Side-chain replacements in a minibinder against a Sel1 repeat protein

The target is a Sel1 repeat family protein from Ramlibacter sp. WS9.

Target sequence: MFTLEGTGEIVTSIEEAAHAAWEQGELVQAFRLYRSDAARGGSSCKLNLGYFYDEGIGTRQNKRLARHWYLRAYRAGDSAAATNIAILYRERGRDRMMFKWFRKSSRMGDGDADVDVAKLYLAGCGTGKSIPMAKLHLHNAIASNHITEAGREEAEELLRRCSGAL

Starting binder: MRKFKSGKEFLDYLSTPEGEKVRERYFTEEEREAYRKFKEEGMGKFPLPKLLNAYKRVRRYER

Folding the sequences together gives this model.
């Protein structure tokens, strides 16, 4: 039988204990461990704490605190946090802020964010409608080394549709 | 789609044929490599931020 902290007698970091608690389904404990480490820890703990608030994992869902911790993770250099902030603004219907944060993620090298930015240009959502800017971002997404297969496929489909529209 | 009650449940899902397709489509190359190292080498620390971010991305595409 291991300690309350998870899989071993010795835990080298609070982050490792939080990972183990999450894996074992001890969600309240995982939340508490991430929370205790987030202020002192690196961007990864801040991102995870934001995610726990965002989804209500081990705590009551709190989108405002999710944004708070995602913002701190972004300022500590975590590019995934920018995408997560954009999604929070999408959920609130704040289109201009959503666009700005997807663009930040795109500039940090997230190819899936390039697809999101392109879609916003196509719709004129949060920005002026612009097929040329959408195409630019779709080309960047297709060429990206940091994109999912689903994202690349969507970019290719959207680019075909944009080309047919011209 | 699927909600997971624990990390073990999510990791178990990722090991299924269905989960392999999810990794192929919704994980970046870096995330897939981290997963392969975890399964093949029995790593000391799996980079959880990458895993949770991939999970959020999967849910994003399901919306």
């Amino acid at each position: 039988m291991f300690t309350l902290e998870g899989t071993g007698e010795i835990v080298t970091s609070i982050e490792e204990a939080a990972h183990a608690a999450w894996e074992q389904g001890e969600l309240v404990q995982a939340f508490r461990l991430y929370r205790s480490d987030a202020a002192r820890g690196g961007s990864s703990c801040k991102l995870n704490l934001g995610y726990f608030y965002d989804e209500g994992i081990g705590t009551r869902q709190n989108k405002r605190l999710a944004r708070h911790w995602y913002l701190r993770a972004y300022r500590a250099g975590d590019s995934a946090a920018a995408t997560n902030i954009a999604i929070l603004y999408r959920e609130r219907g704040r289109d201009r802020m959503m666009f700005k944060w997807f663009r930040k993620s795109s500039r940090m090298g997230d190819g899936d964010a390039d697809v999101d930015v392109a879609k916003l240009y196509l719709a004129g959502c949060g920005t002026g409608k612009s097929i040329p800017m959408a195409k630019l971002h779709l080309h960047n997404a297709i060429a990206s080394n940091h994109i999912t297969e689903a994202g690349r496929e969507e970019a290719e489909e959207l680019l075909r549709r944009c080309s047919g529209a011209l | 789609m699927r909600k997971f009650k624990s990390g073990k449940e999510f990791l178990d899902y990722l090991s299924t044929p269905e989960g392999e397709k999810v990794r192929e489509r919704y994980f970046t190359e870096e995330e897939r490599e981290a997963y392969r190292k975890f399964k093949e080498e029995g790593m000391g620390k799996f980079p959880l931020p990458k895993l949770l971010n991939a999970y959020k991305r999967v849910r994003r595409y399901e919306r």

All structures and binding outcomes here are computed predictions, not assay results.

1. The first variant changes binder Phe46 to Val and Leu48 to Phe. Loop residue Phe46 grazes target His19, while Leu48, in helix 4, rests against target His19, Trp22 and Tyr34. It ranks worse than the start, which remains the current lead. No reliable pose emerges, so neither replacement can be singled out.

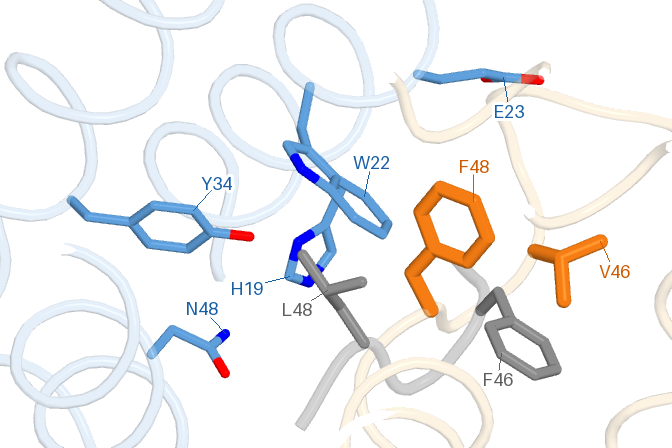
Leu48 to Phe and Phe46 to Val near target His19, Trp22 and Tyr34, with old side chains gray, new ones orange and target residues blue. Each close-up shows one of several predicted models, with close polar atoms joined by dashes; the text counts only contacts that most of the models share.

2. Next come Gly7 to Val and Leu48 to Val. Gly7, in helix 1, shares a backbone hydrogen bond with target Trp22, which Leu48 also touches. The result ranks far worse, with no dependable pose. A branched side chain at position 7 may obstruct the close backbone approach.

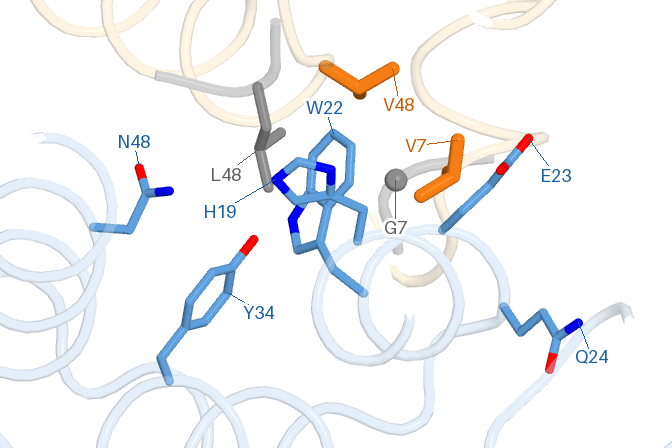
Leu48 to Val and Gly7 to Val, overlaid on the earlier pose, near target His19, Trp22 and Glu23.

3. Tyr26 to Arg alters a helix 2 residue lying against target Ala150, and Tyr61 to Phe removes the helix 4 hydroxyl that bonds to target Asp112. This variant ranks worse. Its placement is uncertain, but losing either the ring contact or the hydrogen bond could matter.

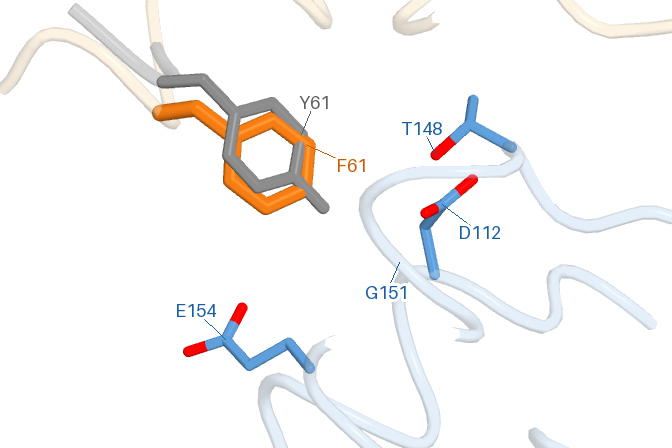
Tyr61 to Phe near target Asp112 and Thr148.

4. Arg25 to Ser accompanies Leu48 to Pro. Arg25, in helix 2, forms a salt bridge with target Glu153 and backbone bonds with Glu149 and Ala150; Leu48 sits by target Trp22. The pair ranks worse and gives no trustworthy pose. Serine cannot keep the salt bridge, a plausible cost.

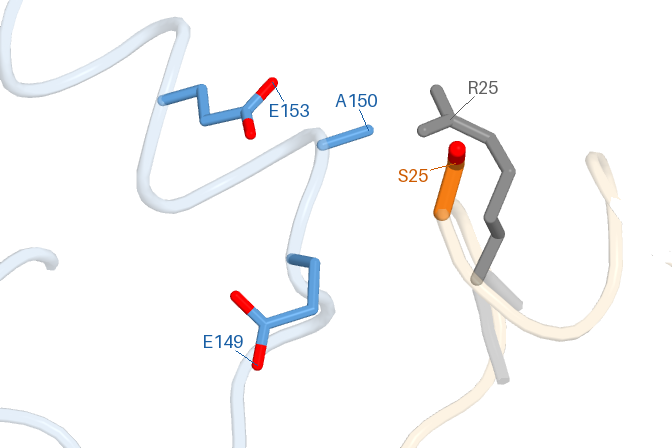
Arg25 to Ser near target Glu149, Ala150 and Glu153.

5. Pro49 to Ala and Leu52 to Glu both fall in helix 4. Pro49 touches target Ser44 and Asn48, and Leu52 touches target Trp22, Asn48 and Tyr51. The variant ranks worse. Its pose is unresolved, though burying a carboxylate among aromatic rings is probably unfavorable.

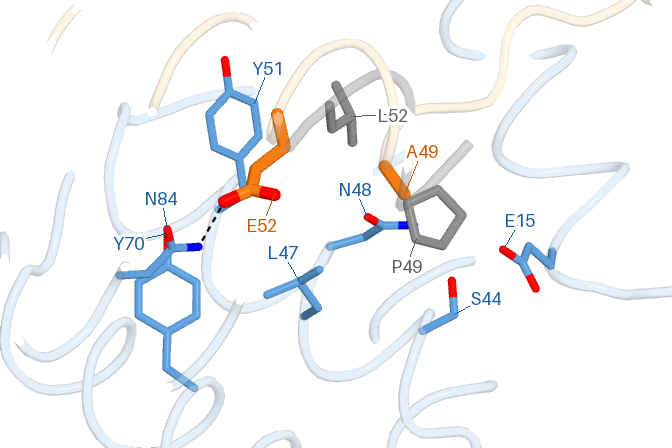
Leu52 to Glu and Pro49 to Ala near target Ser44, Asn48 and Tyr51.

6. Leu52 to Val revisits that aromatic patch, together with Asn53 to Gly at a neighbor that only brushes target Ala80 and Asn84. This ranks far worse, without a convincing pose. Valine has less reach than leucine, and both new residues could destabilize the helix.

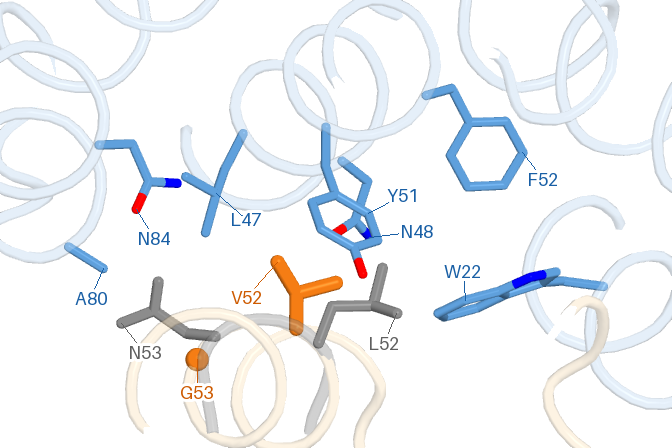
Leu52 to Val and Asn53 to Gly near target Trp22, Tyr51 and Asn84.

7. Gly7 to Asn adds a side chain beside target Trp22, while Lys45 to Asp reverses the charge of a loop residue touching target Glu16. The variant ranks worse, so the start is still the current lead. With no reliable pose, crowding and charge repulsion are only guesses.

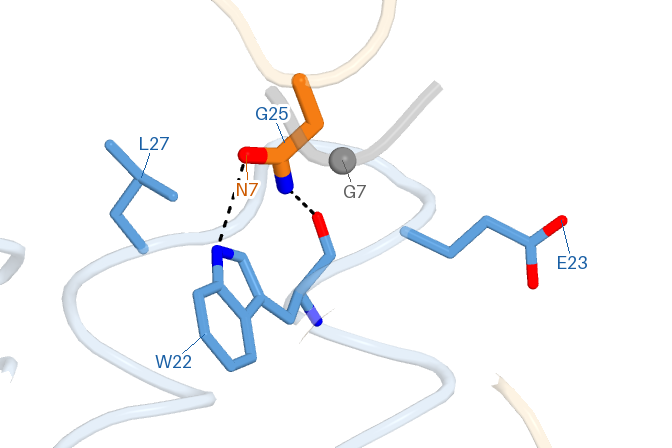
Gly7 to Asn near target Trp22 and Glu23.

8. Thr28 to Tyr is paired with Leu48 to Pro. Loop residue Thr28 skims target Ile147 and Thr148; Leu48 meets target His19, Trp22 and Tyr34. This ranks better and becomes the current lead. Tyr28 lies against target His146, Ile147 and Thr148, while Pro48 has no steady partner. The pose shifts: binder Arg25, Phe46 and Pro47 gain packing against target Ala150, Ala20 and Glu23 respectively, Leu52 leaves target Tyr51, and Lys56 loses its salt bridges to target Asp54 and Glu55. Tyrosine's broad ring may help, but its effect is not isolated.

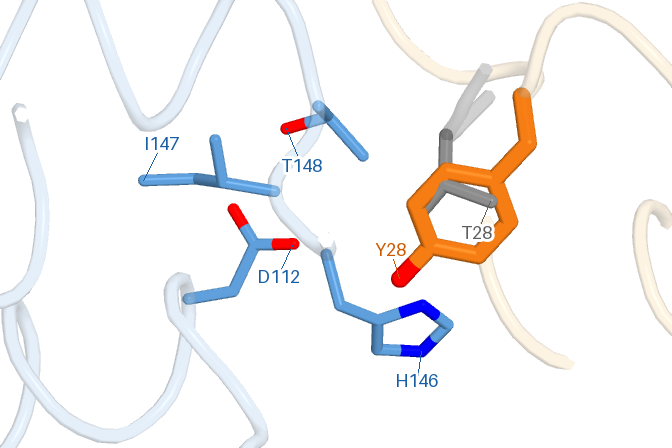
Thr28 to Tyr near target His146, Ile147 and Thr148.

9. Tyr26 to Glu replaces the ring on target Ala150, and Arg63 to Gln changes the binder's last residue, which lightly contacts target Ile87, Arg90 and Glu91. The variant ranks far worse and cannot be placed confidently. Both replacements make the binder more negative, which may suit this acidic surface poorly.

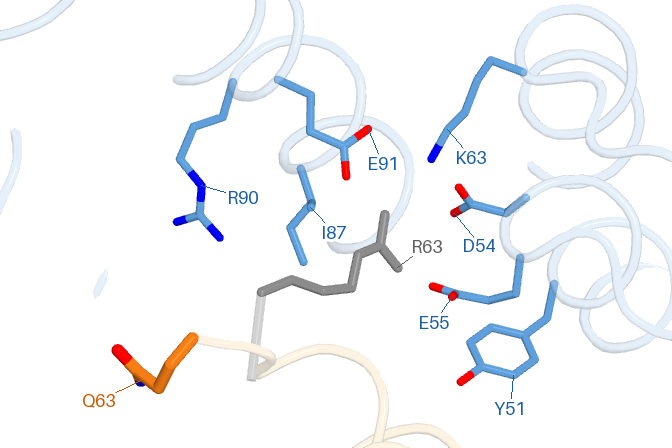
Arg63 to Gln, overlaid on the earlier pose, near target Ile87, Arg90 and Glu91.

10. Arg25 to Asp changes the partner of target Glu153, and Tyr55 to Gln removes a helix 4 ring resting on target Trp22 and Tyr51. Together they rank far worse. No clear pose results; repulsion from Glu153 and lost aromatic packing are both plausible.

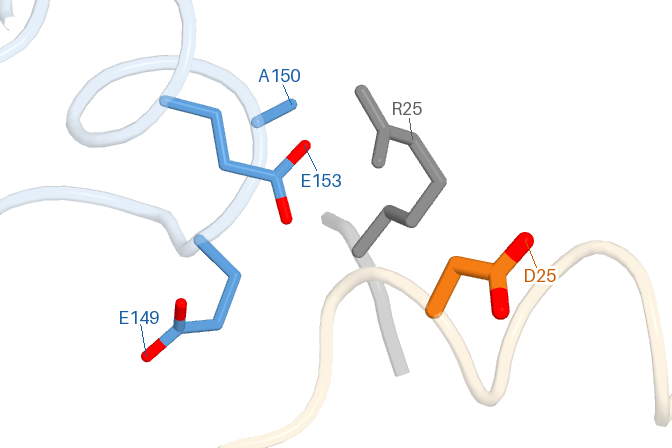
Arg25 to Asp, overlaid on the earlier pose, near target Glu149, Ala150 and Glu153.

11. Tyr28 to Ser comes with Arg59 to Trp. Tyr28 covers the target's His146 loop, while Arg59, in helix 4, hydrogen-bonds to target Tyr51 and pairs with Glu55. This ranks far worse, and its pose is uncertain. Giving up the loop packing, the salt bridge or both may explain it.

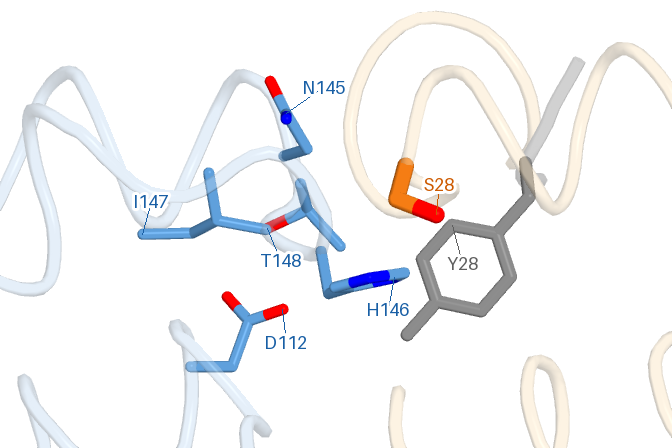
Tyr28 to Ser near target His146, Ile147 and Thr148.

12. Gly44 to Glu alters a loop position with no steady target contact, and Leu52 to Phe enlarges a residue now touching target His19, Trp22 and Tyr34. The variant ranks far better, and both replacements carry forward. Glu44 finds no lasting partner, whereas binder Phe52 nestles against target His19, Trp22, Asn48, Tyr51 and the target's own Phe52. The ring probably fills this aromatic pocket more fully, although Glu44 could contribute indirectly.

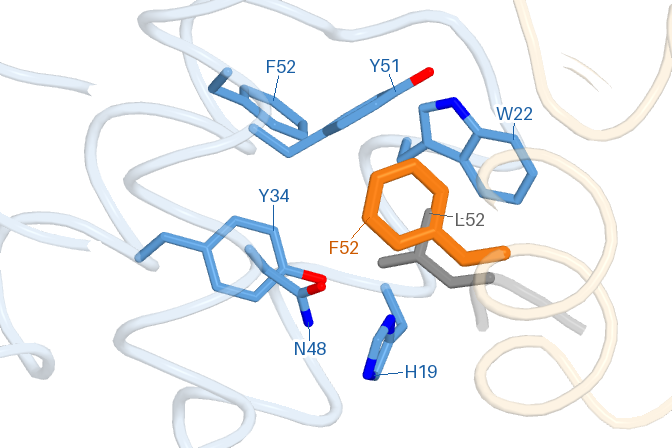
Leu52 to Phe near target Trp22, Asn48, Tyr51 and Phe52.

13. In helix 4, Pro49 to Lys changes a residue resting on target His19, and Lys50 to Met changes one without a steady partner. This ranks better, giving a new current lead. Lys49 keeps the His19 contact and forms a salt bridge with target Glu15, a likely benefit; Met50 stays unengaged. Elsewhere, binder Lys3 pairs with target Glu55, Pro48 meets target Glu23, and Tyr28 loses target Thr148.

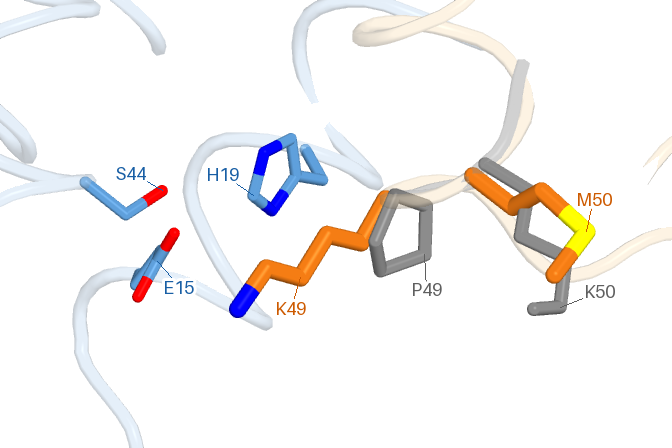
Pro49 to Lys and Lys50 to Met near target Glu15, His19 and Ser44.

14. Arg25 to Tyr and Phe52 to Tyr alter the partner of target Glu153 and the ring in the aromatic pocket. The result ranks far worse. Tyr25 keeps the backbone bonds and lies against target Glu149, Ala150 and Glu153, but the salt bridge is gone. Tyr52 retains the pocket contacts, and binder Lys45 reaches target Glu9. The lost charge pair or a poorly accommodated hydroxyl could be responsible.

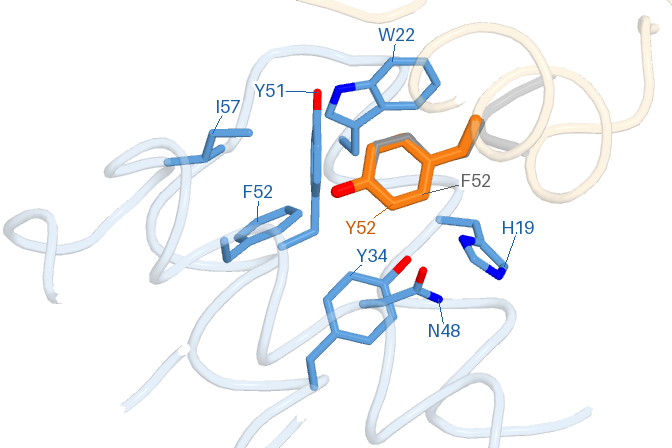
Phe52 to Tyr near target Trp22, Tyr51 and Phe52.

15. Gly7 to Asn is combined with Tyr26 to Ser. Gly7 now makes backbone bonds to target Trp22 and Glu23, and Tyr26 touches target Ala150. The variant ranks far worse. Asn7 presses against Trp22 and Glu23 but bonds only to Trp22, and Ser26 merely grazes target Thr148. Although Tyr28 regains Thr148, binder Lys8 loses its backbone bond to target Glu23, Pro48 leaves Glu23, and Leu51 leaves target Trp22. Asparagine may be wedging this region apart.

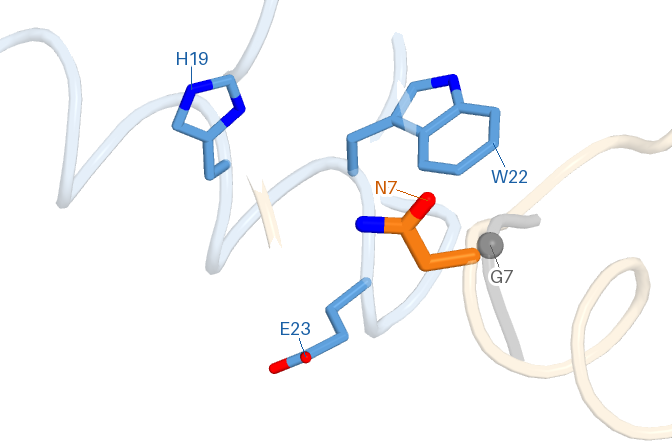
Gly7 to Asn near target His19, Trp22 and Glu23.

16. Glu24 to Lys changes a helix 2 residue that brushes target Glu149. Tyr28 to Thr removes a side chain that hydrogen-bonds to target His146 and covers it and Ile147. This ranks worse. Neither new residue holds a contact, though Pro48 gains target Ala20 and Arg60 pairs with target Asp116. Losing the tyrosine seems the likelier cause.

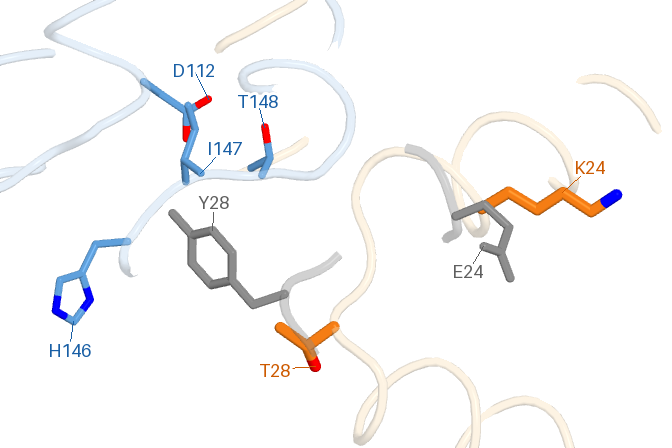
Tyr28 to Thr and Glu24 to Lys near target His146, Ile147 and Thr148.

17. Lys3 to Arg joins Phe52 to Tyr. Loop residue Lys3 engages both the backbone and the charge of target Glu55, and binder Phe52 occupies the aromatic pocket. The pair ranks far worse. Arg3 keeps only the hydrogen bond to the backbone, Tyr52 adds target His19 to the pocket contacts, and Pro48 loses target Glu23. These changes hardly explain so large a drop, but both Tyr52 variants would fit a penalty for burying the hydroxyl.

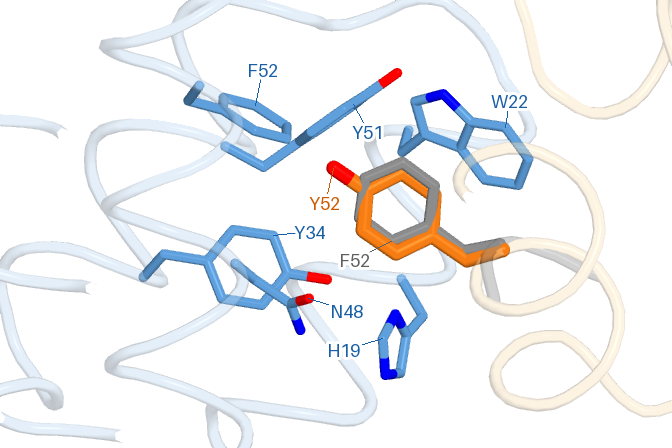
Phe52 to Tyr near target His19, Trp22 and Tyr51.

The best design is variant 13, which ranks far better than the start and has a confidently predicted interface. It carries Thr28 to Tyr, Gly44 to Glu, Leu48 to Pro, Pro49 to Lys, Lys50 to Met and Leu52 to Phe.

Final binder: MRKFKSGKEFLDYLSTPEGEKVRERYFYEEEREAYRKFKEEGMEKFPPKMLFNAYKRVRRYER

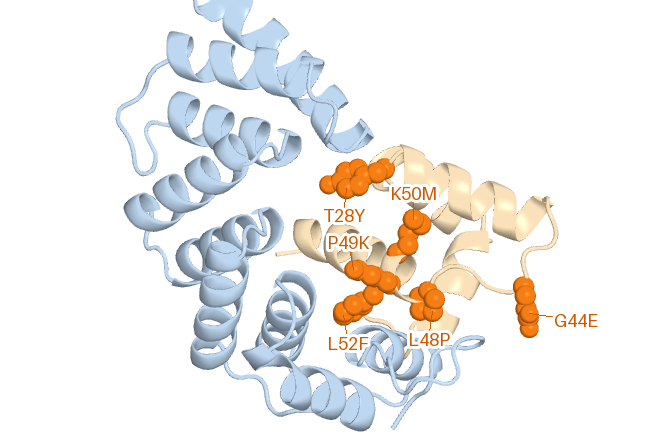
The final complex, with the target pale blue, the binder pale orange and side chains that differ from the start as orange spheres.

Because replacements always come in pairs, preferences at single positions are inferences. The predictions favor phenylalanine at binder position 52, against target Trp22, Asn48, Tyr51 and Phe52, with binder Leu51 and Tyr55 also covering Trp22. They favor tyrosines at 26 and 28, against target Ala150 and the His146 loop, and glycine at 7, where the backbones meet. Positive side chains suit the surrounding acids: binder Arg25 pairs with target Glu153, Lys49 with target Glu15, and Lys3 and Arg59 with target Glu55. The predictions argue against adding a side chain at 7, removing the rings at 26, 28 or 55, giving up the charge at 25, or placing valine, glutamate or even tyrosine at 52.